Minibinder design against a DUF86 domain-containing protein

The target is a DUF86 domain-containing protein from Actinomycetota.

Target sequence: MRNDRDRLLDMVEMCDLLIAHASDPDVLATDPVVQAAAQRWIEVLGEAASHLSDQLRSAHPEIPWREIVGTRVILAHAYFHIDQDIIGDLVQRDIPALRRQLQQVLDNDQSD

Starting binder sequence: GIPYLENYLKGLQKIEAQILEYANLEALDKLDILFKKLRADPKNAKKIKKQIRSNSAWDQLAYDQYIFAKAAIKETKAELKRLKA

Backbone model:
Amino acid sequence: MRNDRDRLLDMVEMCDLLIAHASDPDVLATDPVVQAAAQRWIEVLGEAASHLSDQLRSAHPEIPWREIVGTRVILAHAYFHIDQDIIGDLVQRDIPALRRQLQQVLDNDQSD
Amino acid sequence: GIPYLENYLKGLQKIEAQILEYANLEALDKLDILFKKLRADPKNAKKIKKQIRSNSAWDQLAYDQYIFAKAAIKETKAELKRLKA
């Protein structure tokens, strides 16, 4: 059974991939390979979040855990209608904020 | 045909329910108001679009797909009614 730390590290890795490869909105808007990769990385992010313990998620209510987990369902069923401008905003704004929040969670958990 | 559309409808209803299970419902209501304003007041479209985009992209994605699912459910139910008439 994987622990919360491994899941958090998976989430950070997905954030880093998104930032590194999908931050340019022109590339994201026009490159179907980048579009597919970004959606897959966001889906994996949501899956990892879904496996985190309730205790961990309750301790960090500032992170929108439910919405992040729900993205897995959205991307699995409706990718065909996904507005890439919304994905672009996610990568430029919400993903960097989440990455910082996840790092703070990891840093605090390490002190224990 | 009818069996295909009934199965498709069940899938759409499951997707709608799953979106609502995870979504920030207050954010969905806020976005619904903003999109209605956008349709009613196109001369202020730039300002209203900025308000929409100030919401988290997690919430915008959920709203976008929720509205799509609702419309698809409505259309599928209407087509089933026509085929069964």
């Amino acid at each position: 059974m994987r622990n919360d730390r491994d899941r958090l590290l998976d989430m950070v890795e997905m954030c880093d991939l998104l930032i590194a490869h999908a931050s340019d909105p022109d590339v994201l808007a026009t490159d179907p390979v980048v579009q597919a990769a970004a959606q897959r990385w966001i889906e994996v992010l949501g899956e990892a979040a879904s496996h985190l313990s309730d205790q961990l998620r309750s301790a960090h209510p500032e992170i929108p855990w439910r919405e992040i987990v729900g993205t897995r369902v959205i991307l699995a069923h409706a990718y065909f209608h996904i507005d890439q401008d919304i994905i672009g905003d996610l990568v430029q704004r919400d993903i960097p904020a989440l990455r910082r929040q996840l790092q703070q969670v990891l840093d605090n958990d390490q002190s224990d | 045909g009818i069996p295909y559309l009934e199965n498709y409808l069940k899938g759409l209803q499951k997707i709608e329910a799953q979106i609502l299970e995870y979504a920030n419902l207050e954010a969905l209501d806020k976005l619904d108001i903003l999109f209605k304003k956008l349709r009613a007041d196109p001369k202020n479209a730039k300002k209203i679009k900025k308000q929409i985009r100030s919401n988290s992209a997690w919430d915008q994605l959920a709203y976008d797909q929720y509205i799509f699912a609702k419309a698809a459910i409505k259309e599928t139910k209407a087509e089933l009614k026509r085929l069964k008439a």

All structures and binding outcomes here are computer predictions, not measurements.

The first mutant is D64Y, in the binder's helix 4, where the aspartate rests against target I86. Predicted affinity is much lower than for the starting design. The mutant cannot be placed on the target with any confidence, so its contacts are unknown. One possibility is that a bulky ring does not fit in the space a short side chain occupies.

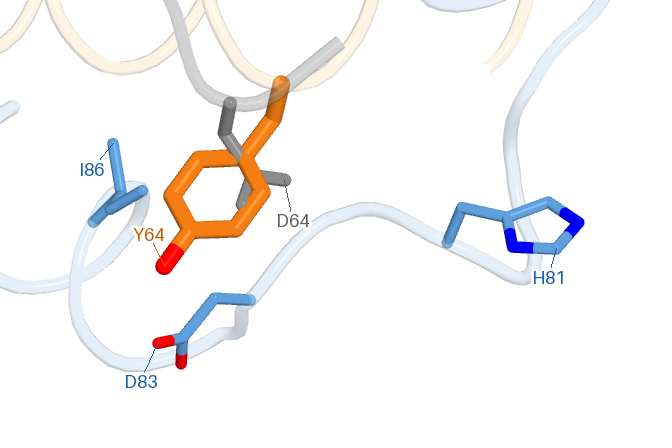
D64Y near target H81, D83 and I86, with the old side chain in gray, the new one in orange and target residues in blue. Here and below, any dashes link polar atoms that lie close in one sampled model; some don't hold up in repeat predictions, and the text doesn't count them.

D64E lengthens the same aspartate beside target I86 by one carbon and keeps its charge. This lowers predicted affinity. The glutamate still touches I86 and hydrogen bonds to the backbone of target D83, but it also comes close to that residue's negative charge, and binder L61 loses target I74 and I86. Together with the tyrosine, this suggests that position 64 takes extra length poorly.

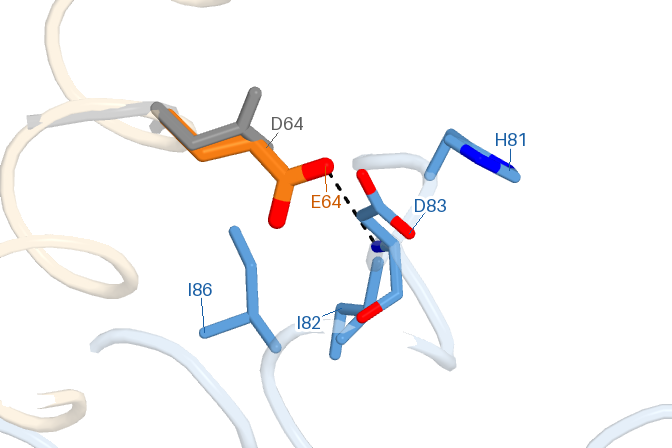
D64E with target H81, I82, D83 and I86.

Y22F+A57Y alters two binder helices. Y22, in helix 1, lies against target R66, V69, G70 and V73, while A57, in helix 4, touches target D89 and L90 and has a backbone hydrogen bond to D94. The pair gives lower predicted affinity. F22 no longer reaches R66. Y57 adds packing against target R93 and D94, but binder R53 loses its salt bridge to D89. Either the missing hydroxyl or crowding by the new ring could be responsible.

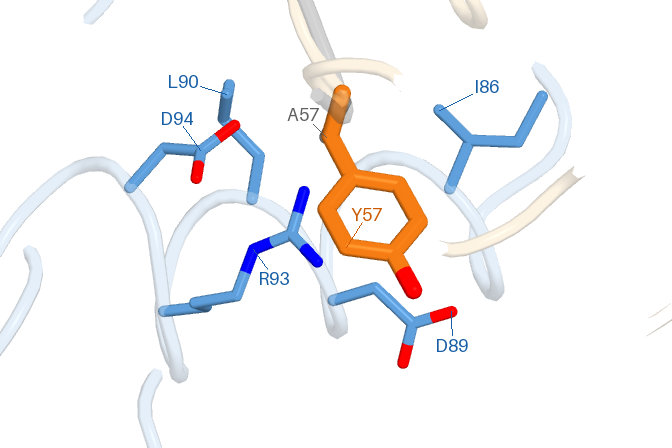
A57Y with target I86, D89, L90, R93 and D94.

S54N replaces a serine in binder helix 3 that has no lasting contact with the target. Predicted affinity is essentially unchanged. The asparagine makes no stable contact either, which probably explains the indifference. The starting design remains the incumbent, the best design so far.

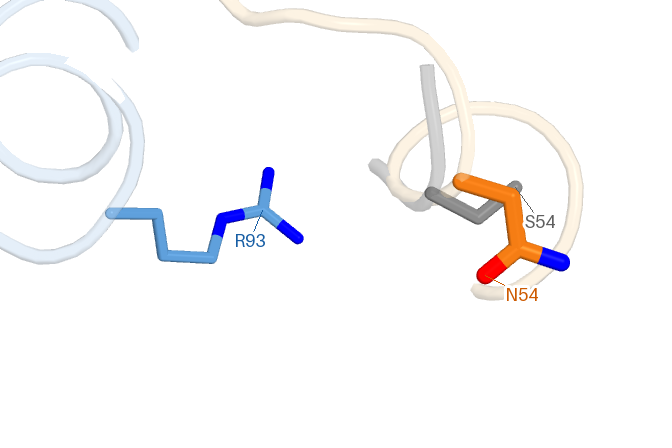
S54N with target R93.

D59Q+A62K makes two changes in binder helix 4, where D59 sits near the like charge of target E67 and A62 only grazes target I74. Predicted affinity is far lower. Both new side chains engage E67, Q59 through a hydrogen bond and K62 through a salt bridge. However, binder N24 loses E67, and binder Q65 loses both target I82 and its hydrogen bond to the target H81 backbone. Fitting two long side chains around E67 may shift the helix at the expense of contacts further along.

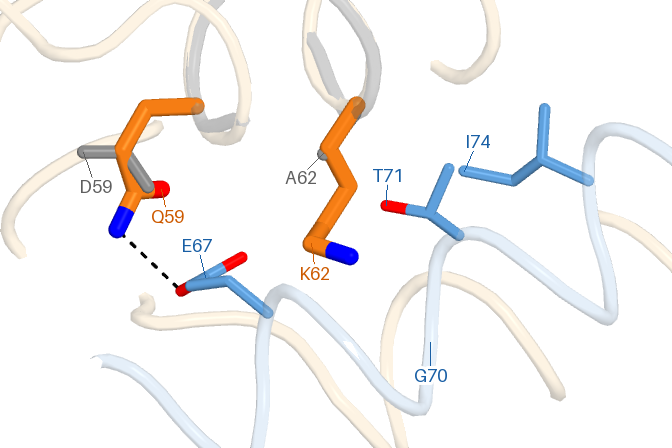
D59Q+A62K with target E67, G70, T71 and I74.

Q60R replaces a glutamine in binder helix 4 that leans on target I86. Predicted affinity is higher, and this mutant becomes the incumbent. The arginine keeps the I86 contact and adds a salt bridge to target D89. Its long stem can cover a hydrophobic residue while its charged tip reaches an acid, which apparently outweighs the nearby positive charge of target R93.

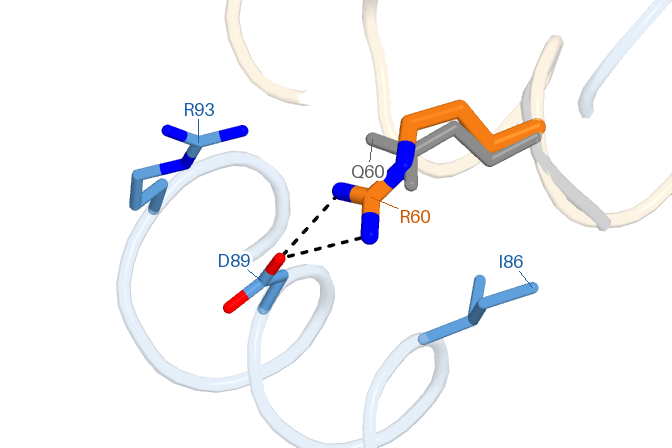
Q60R with target I86, D89 and R93.

In Q18M+L61P, made on the Q60R background, the binder gives up a helix 1 glutamine touching target V73 and a helix 4 leucine lying against target I74, I86 and I87. The result is a steep drop in predicted affinity. M18 keeps V73 and adds target H77, but P61 retains only I86, and binder Q65 loses its hydrogen bond to the target H81 backbone. Proline is the likelier cause, since it covers less hydrophobic surface and tends to distort helices, though it is not tested alone.

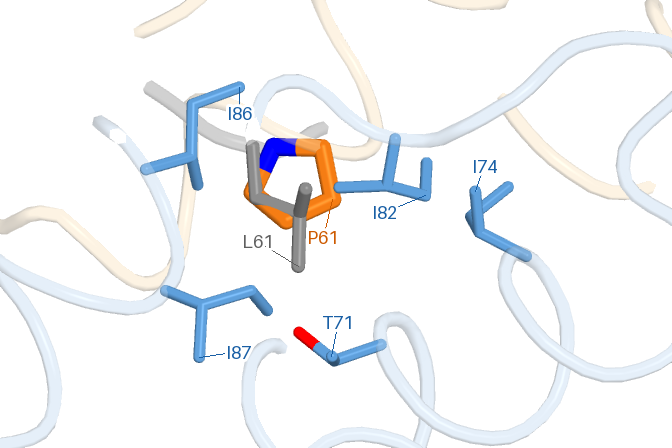
L61P with target T71, I74, I82, I86 and I87.

I19N+R60K replaces binder I19, which touches target I74 from helix 1, and R60, which spans target I86 and D89. Predicted affinity falls well below the incumbent's. K60 keeps the salt bridge but lets go of I86. N19 still touches I74, now setting a polar amide against a hydrocarbon side chain, and binder L61 loses that residue. Both changes plausibly weaken hydrophobic packing, and their shares cannot be separated.

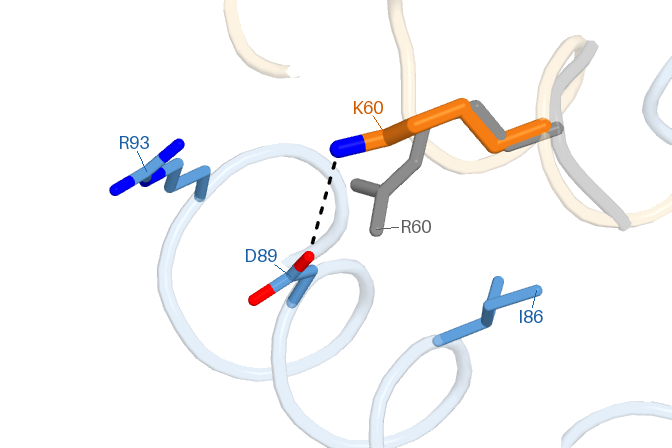
R60K with target I86, D89 and R93.

A62L enlarges the binder alanine that just brushes target I74. Predicted affinity stays about level. The leucine reaches target E67, G70 and I74, and binder L61 picks up target T71, while binder N24 loses E67. There seems to be room for a larger residue, but filling it brings no clear benefit, and the change is not kept.

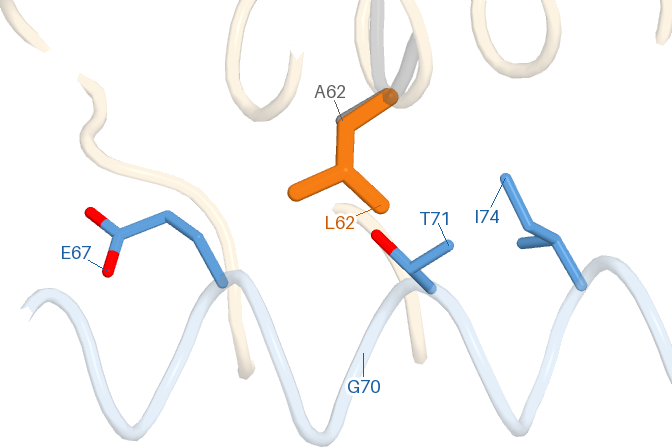
A62L with target E67, G70, T71 and I74.

D59L+Q65L puts leucine at two polar positions in binder helix 4. D59 is near target E67, while Q65 contacts target I74, F80 and I82 and hydrogen bonds to the H81 backbone. This mutant has much lower predicted affinity. L59 finds no stable partner, and L65 keeps only I74. In helix 1, binder L12 and I15 also lose target F80 and Y79, respectively. Poorer contact with that target loop may contribute, as may a greasy side chain left unpaired near an acid.

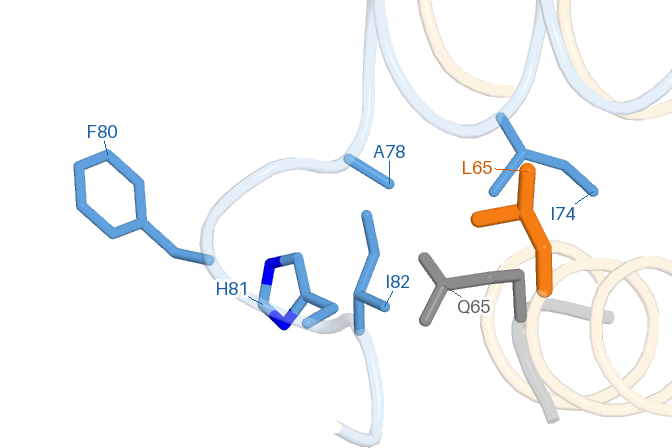
Q65L with target I74, A78, F80, H81 and I82.

Q65E+A69M changes the same glutamine, set among target I74, F80, H81 and I82, along with binder A69, which touches F80 from a helical turn away. Predicted affinity hardly moves. E65 contacts target I74, A78 and H81 and hydrogen bonds to H81, whereas M69 has no consistent partner. Binder F68 trades F80 for H81, and the helix 1 contacts from L12 to F80 and I15 to Y79 disappear again. The new H81 contacts may offset these losses, and the incumbent stays.

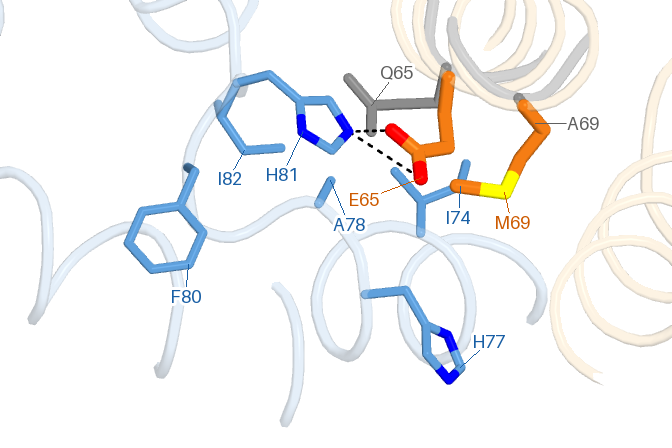
Q65E+A69M with target I74, H77, A78, F80, H81 and I82.

Y8V+Y22Q removes two aromatic rings from binder helix 1. Y8 rests on target Y79, and in the incumbent Y22 covers target R66, V69 and G70 and hydrogen bonds to R72. Predicted affinity is sharply lower. V8 makes no lasting contact, and Q22 touches only G70. The helix probably loses useful packing at both sites, though the pair does not show which matters more.

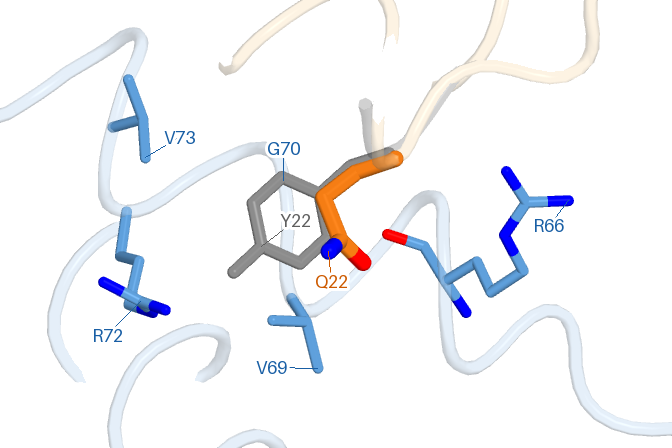
Y22Q with target R66, V69, G70, R72 and V73.

Y22E changes only the binder tyrosine that meets target R66, V69, G70 and R72. Predicted affinity ends up far below that of the incumbent. The glutamate forms a salt bridge with R72 and touches G70, but the side chain's packing against R66 and V69 is gone, and binder L12 and A69 lose target F80. A charge pair appears to be a poor substitute for the broad face of the ring.

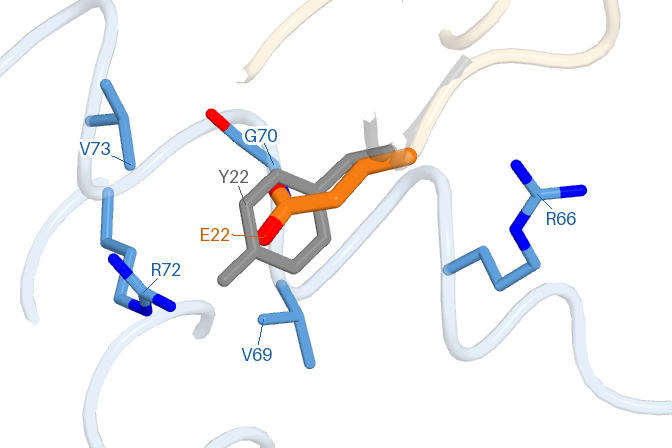
Y22E with target R66, V69, G70, R72 and V73.

L61I swaps the binder leucine against target I74, I86 and I87 for its isomer. There is no appreciable difference in predicted affinity. The isoleucine keeps those partners and adds target T71. This patch seems to accept either aliphatic shape, and the incumbent keeps its leucine.

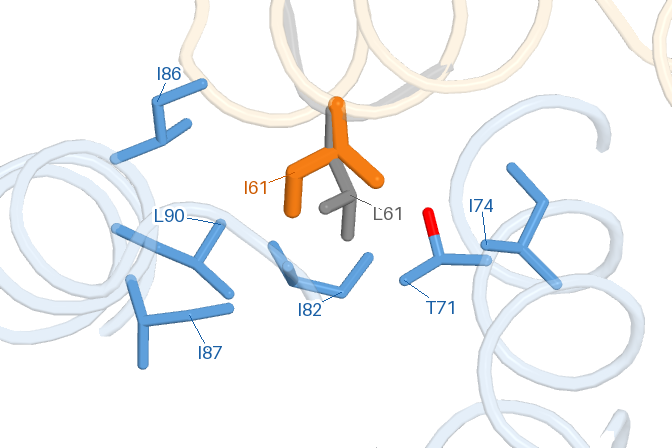
L61I with target T71, I74, I82, I86, I87 and L90.

Q65S shortens the binder glutamine that touches target I74, F80 and I82 and bonds to the H81 backbone. Predicted affinity is about the same, so the change is not adopted. The serine retains only I74, and binder L12 moves from target F80 to Y79. The glutamine's hydrogen bond therefore looks dispensable, and its loss alone is unlikely to explain the earlier drops.

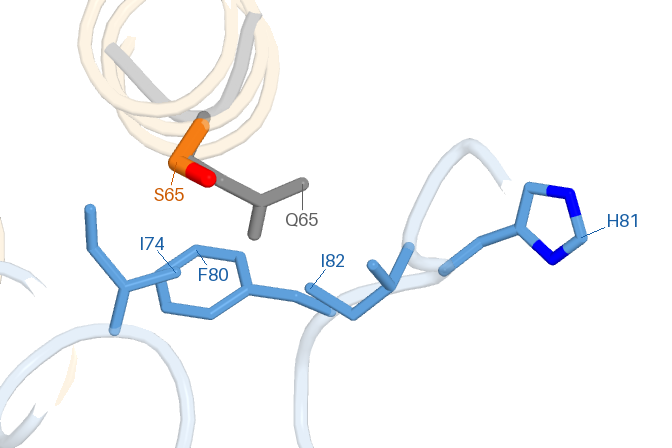
Q65S with target I74, F80, H81 and I82.

E21D shortens an acidic residue in binder helix 1 whose link to the target is a backbone hydrogen bond with R66. Predicted affinity is lower. That bond survives and binder A23 gains one to R66, while binder A57 loses its bond to target D94. These contacts do not readily explain the result, although aspartate's weaker preference for helices could play a part.

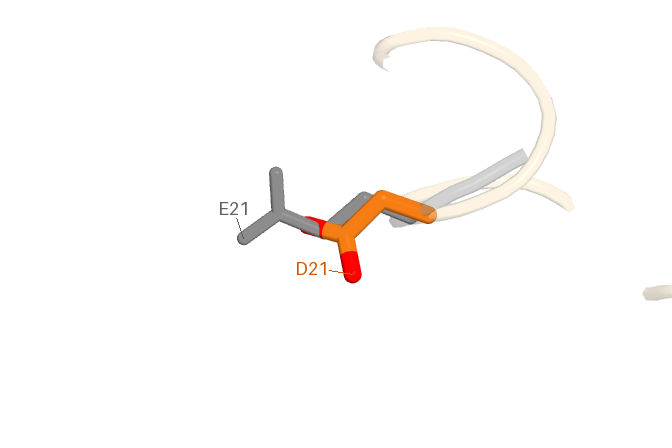
E21D, with no target residue close enough to be drawn.

W58I replaces the tryptophan in binder helix 4 that nestles among target L45, I68, T71, L90, D94 and I95. Predicted affinity is roughly unchanged. The isoleucine gives up that packing, touching target E67 and making a backbone hydrogen bond to D94, while backbone bonding to target R66 shifts from binder E21 to Y22 and A23. The contacts do not explain why so large a loss costs so little. The incumbent keeps W58.

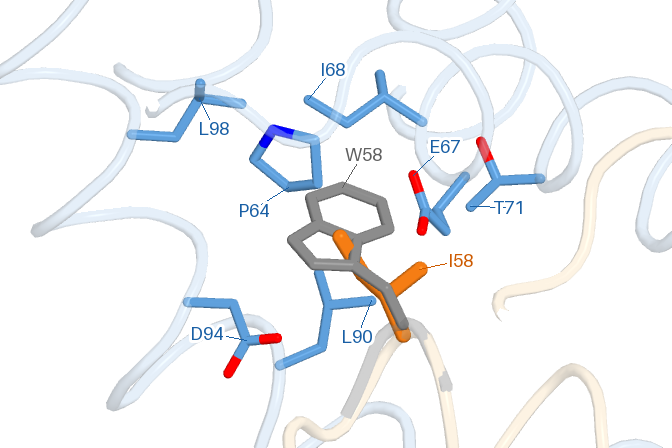
W58I with target P64, E67, I68, T71, L90, D94 and L98.

I15F+D59S changes binder I15, which touches target H77 and Y79 from helix 1, and D59, which faces the like charge of target E67. Predicted affinity is higher, making this mutant the incumbent. F15 spreads across target V73, I74, H77, Y79 and F80, and binder G11 and L12 gain contacts with Y79. S59 hydrogen bonds to E67, with a backbone bond as well. The ring probably fills a hydrophobic and aromatic site more fully, and the serine may relieve repulsion without adding bulk, but neither change is tested alone.

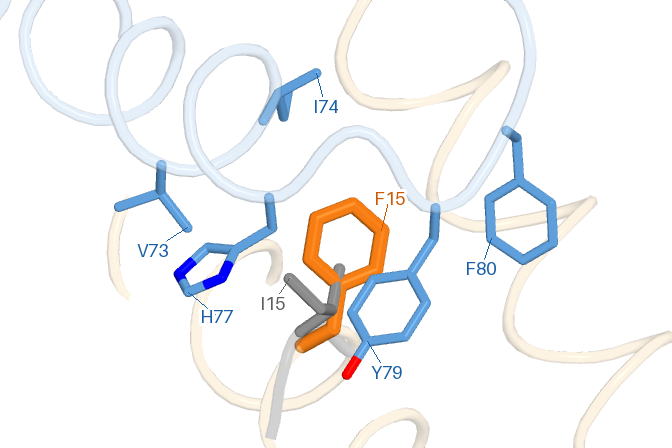
I15F with target V73, I74, H77, Y79 and F80.

The best design overall is I15F+D59S+Q60R. Its interface is modelled with confidence, and its predicted affinity is far higher than that of the starting design.

Final binder sequence: GIPYLENYLKGLQKFEAQILEYANLEALDKLDILFKKLRADPKNAKKIKKQIRSNSAWSRLAYDQYIFAKAAIKETKAELKRLKA

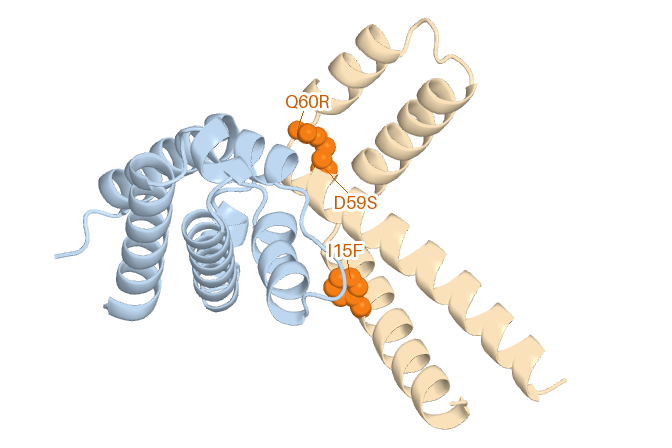
The final complex, with the target in pale blue, the binder in pale orange and the side chains that differ from the start as orange spheres.

On this target, the predictions favor a binder that covers hydrophobic surface with helices 1 and 4 and meets the neighboring acids with suitable polar groups. In helix 1, they favor tyrosine at 22 over target R66, V69, G70 and V73. Phenylalanine at 15, against the surface from target V73 to F80, is favored together with a small polar serine at 59 beside target E67. In helix 4, arginine at 60 has the clearest support, touching target I86 while pairing with D89, and position 61 takes leucine or isoleucine near target I74. W58 makes extensive contacts, yet isoleucine does about as well. Positions 54, 62 and 65 also tolerate some substitution.

The predictions disfavor longer side chains at binder position 64, glutamate in place of the ring at 22, and aspartate at 21. Proline at 61, asparagine at 19 and glutamine or leucine at 59 are suspect, though each appears only alongside another change. A new salt bridge or hydrogen bond tends not to raise predicted affinity when existing packing is lost to make it.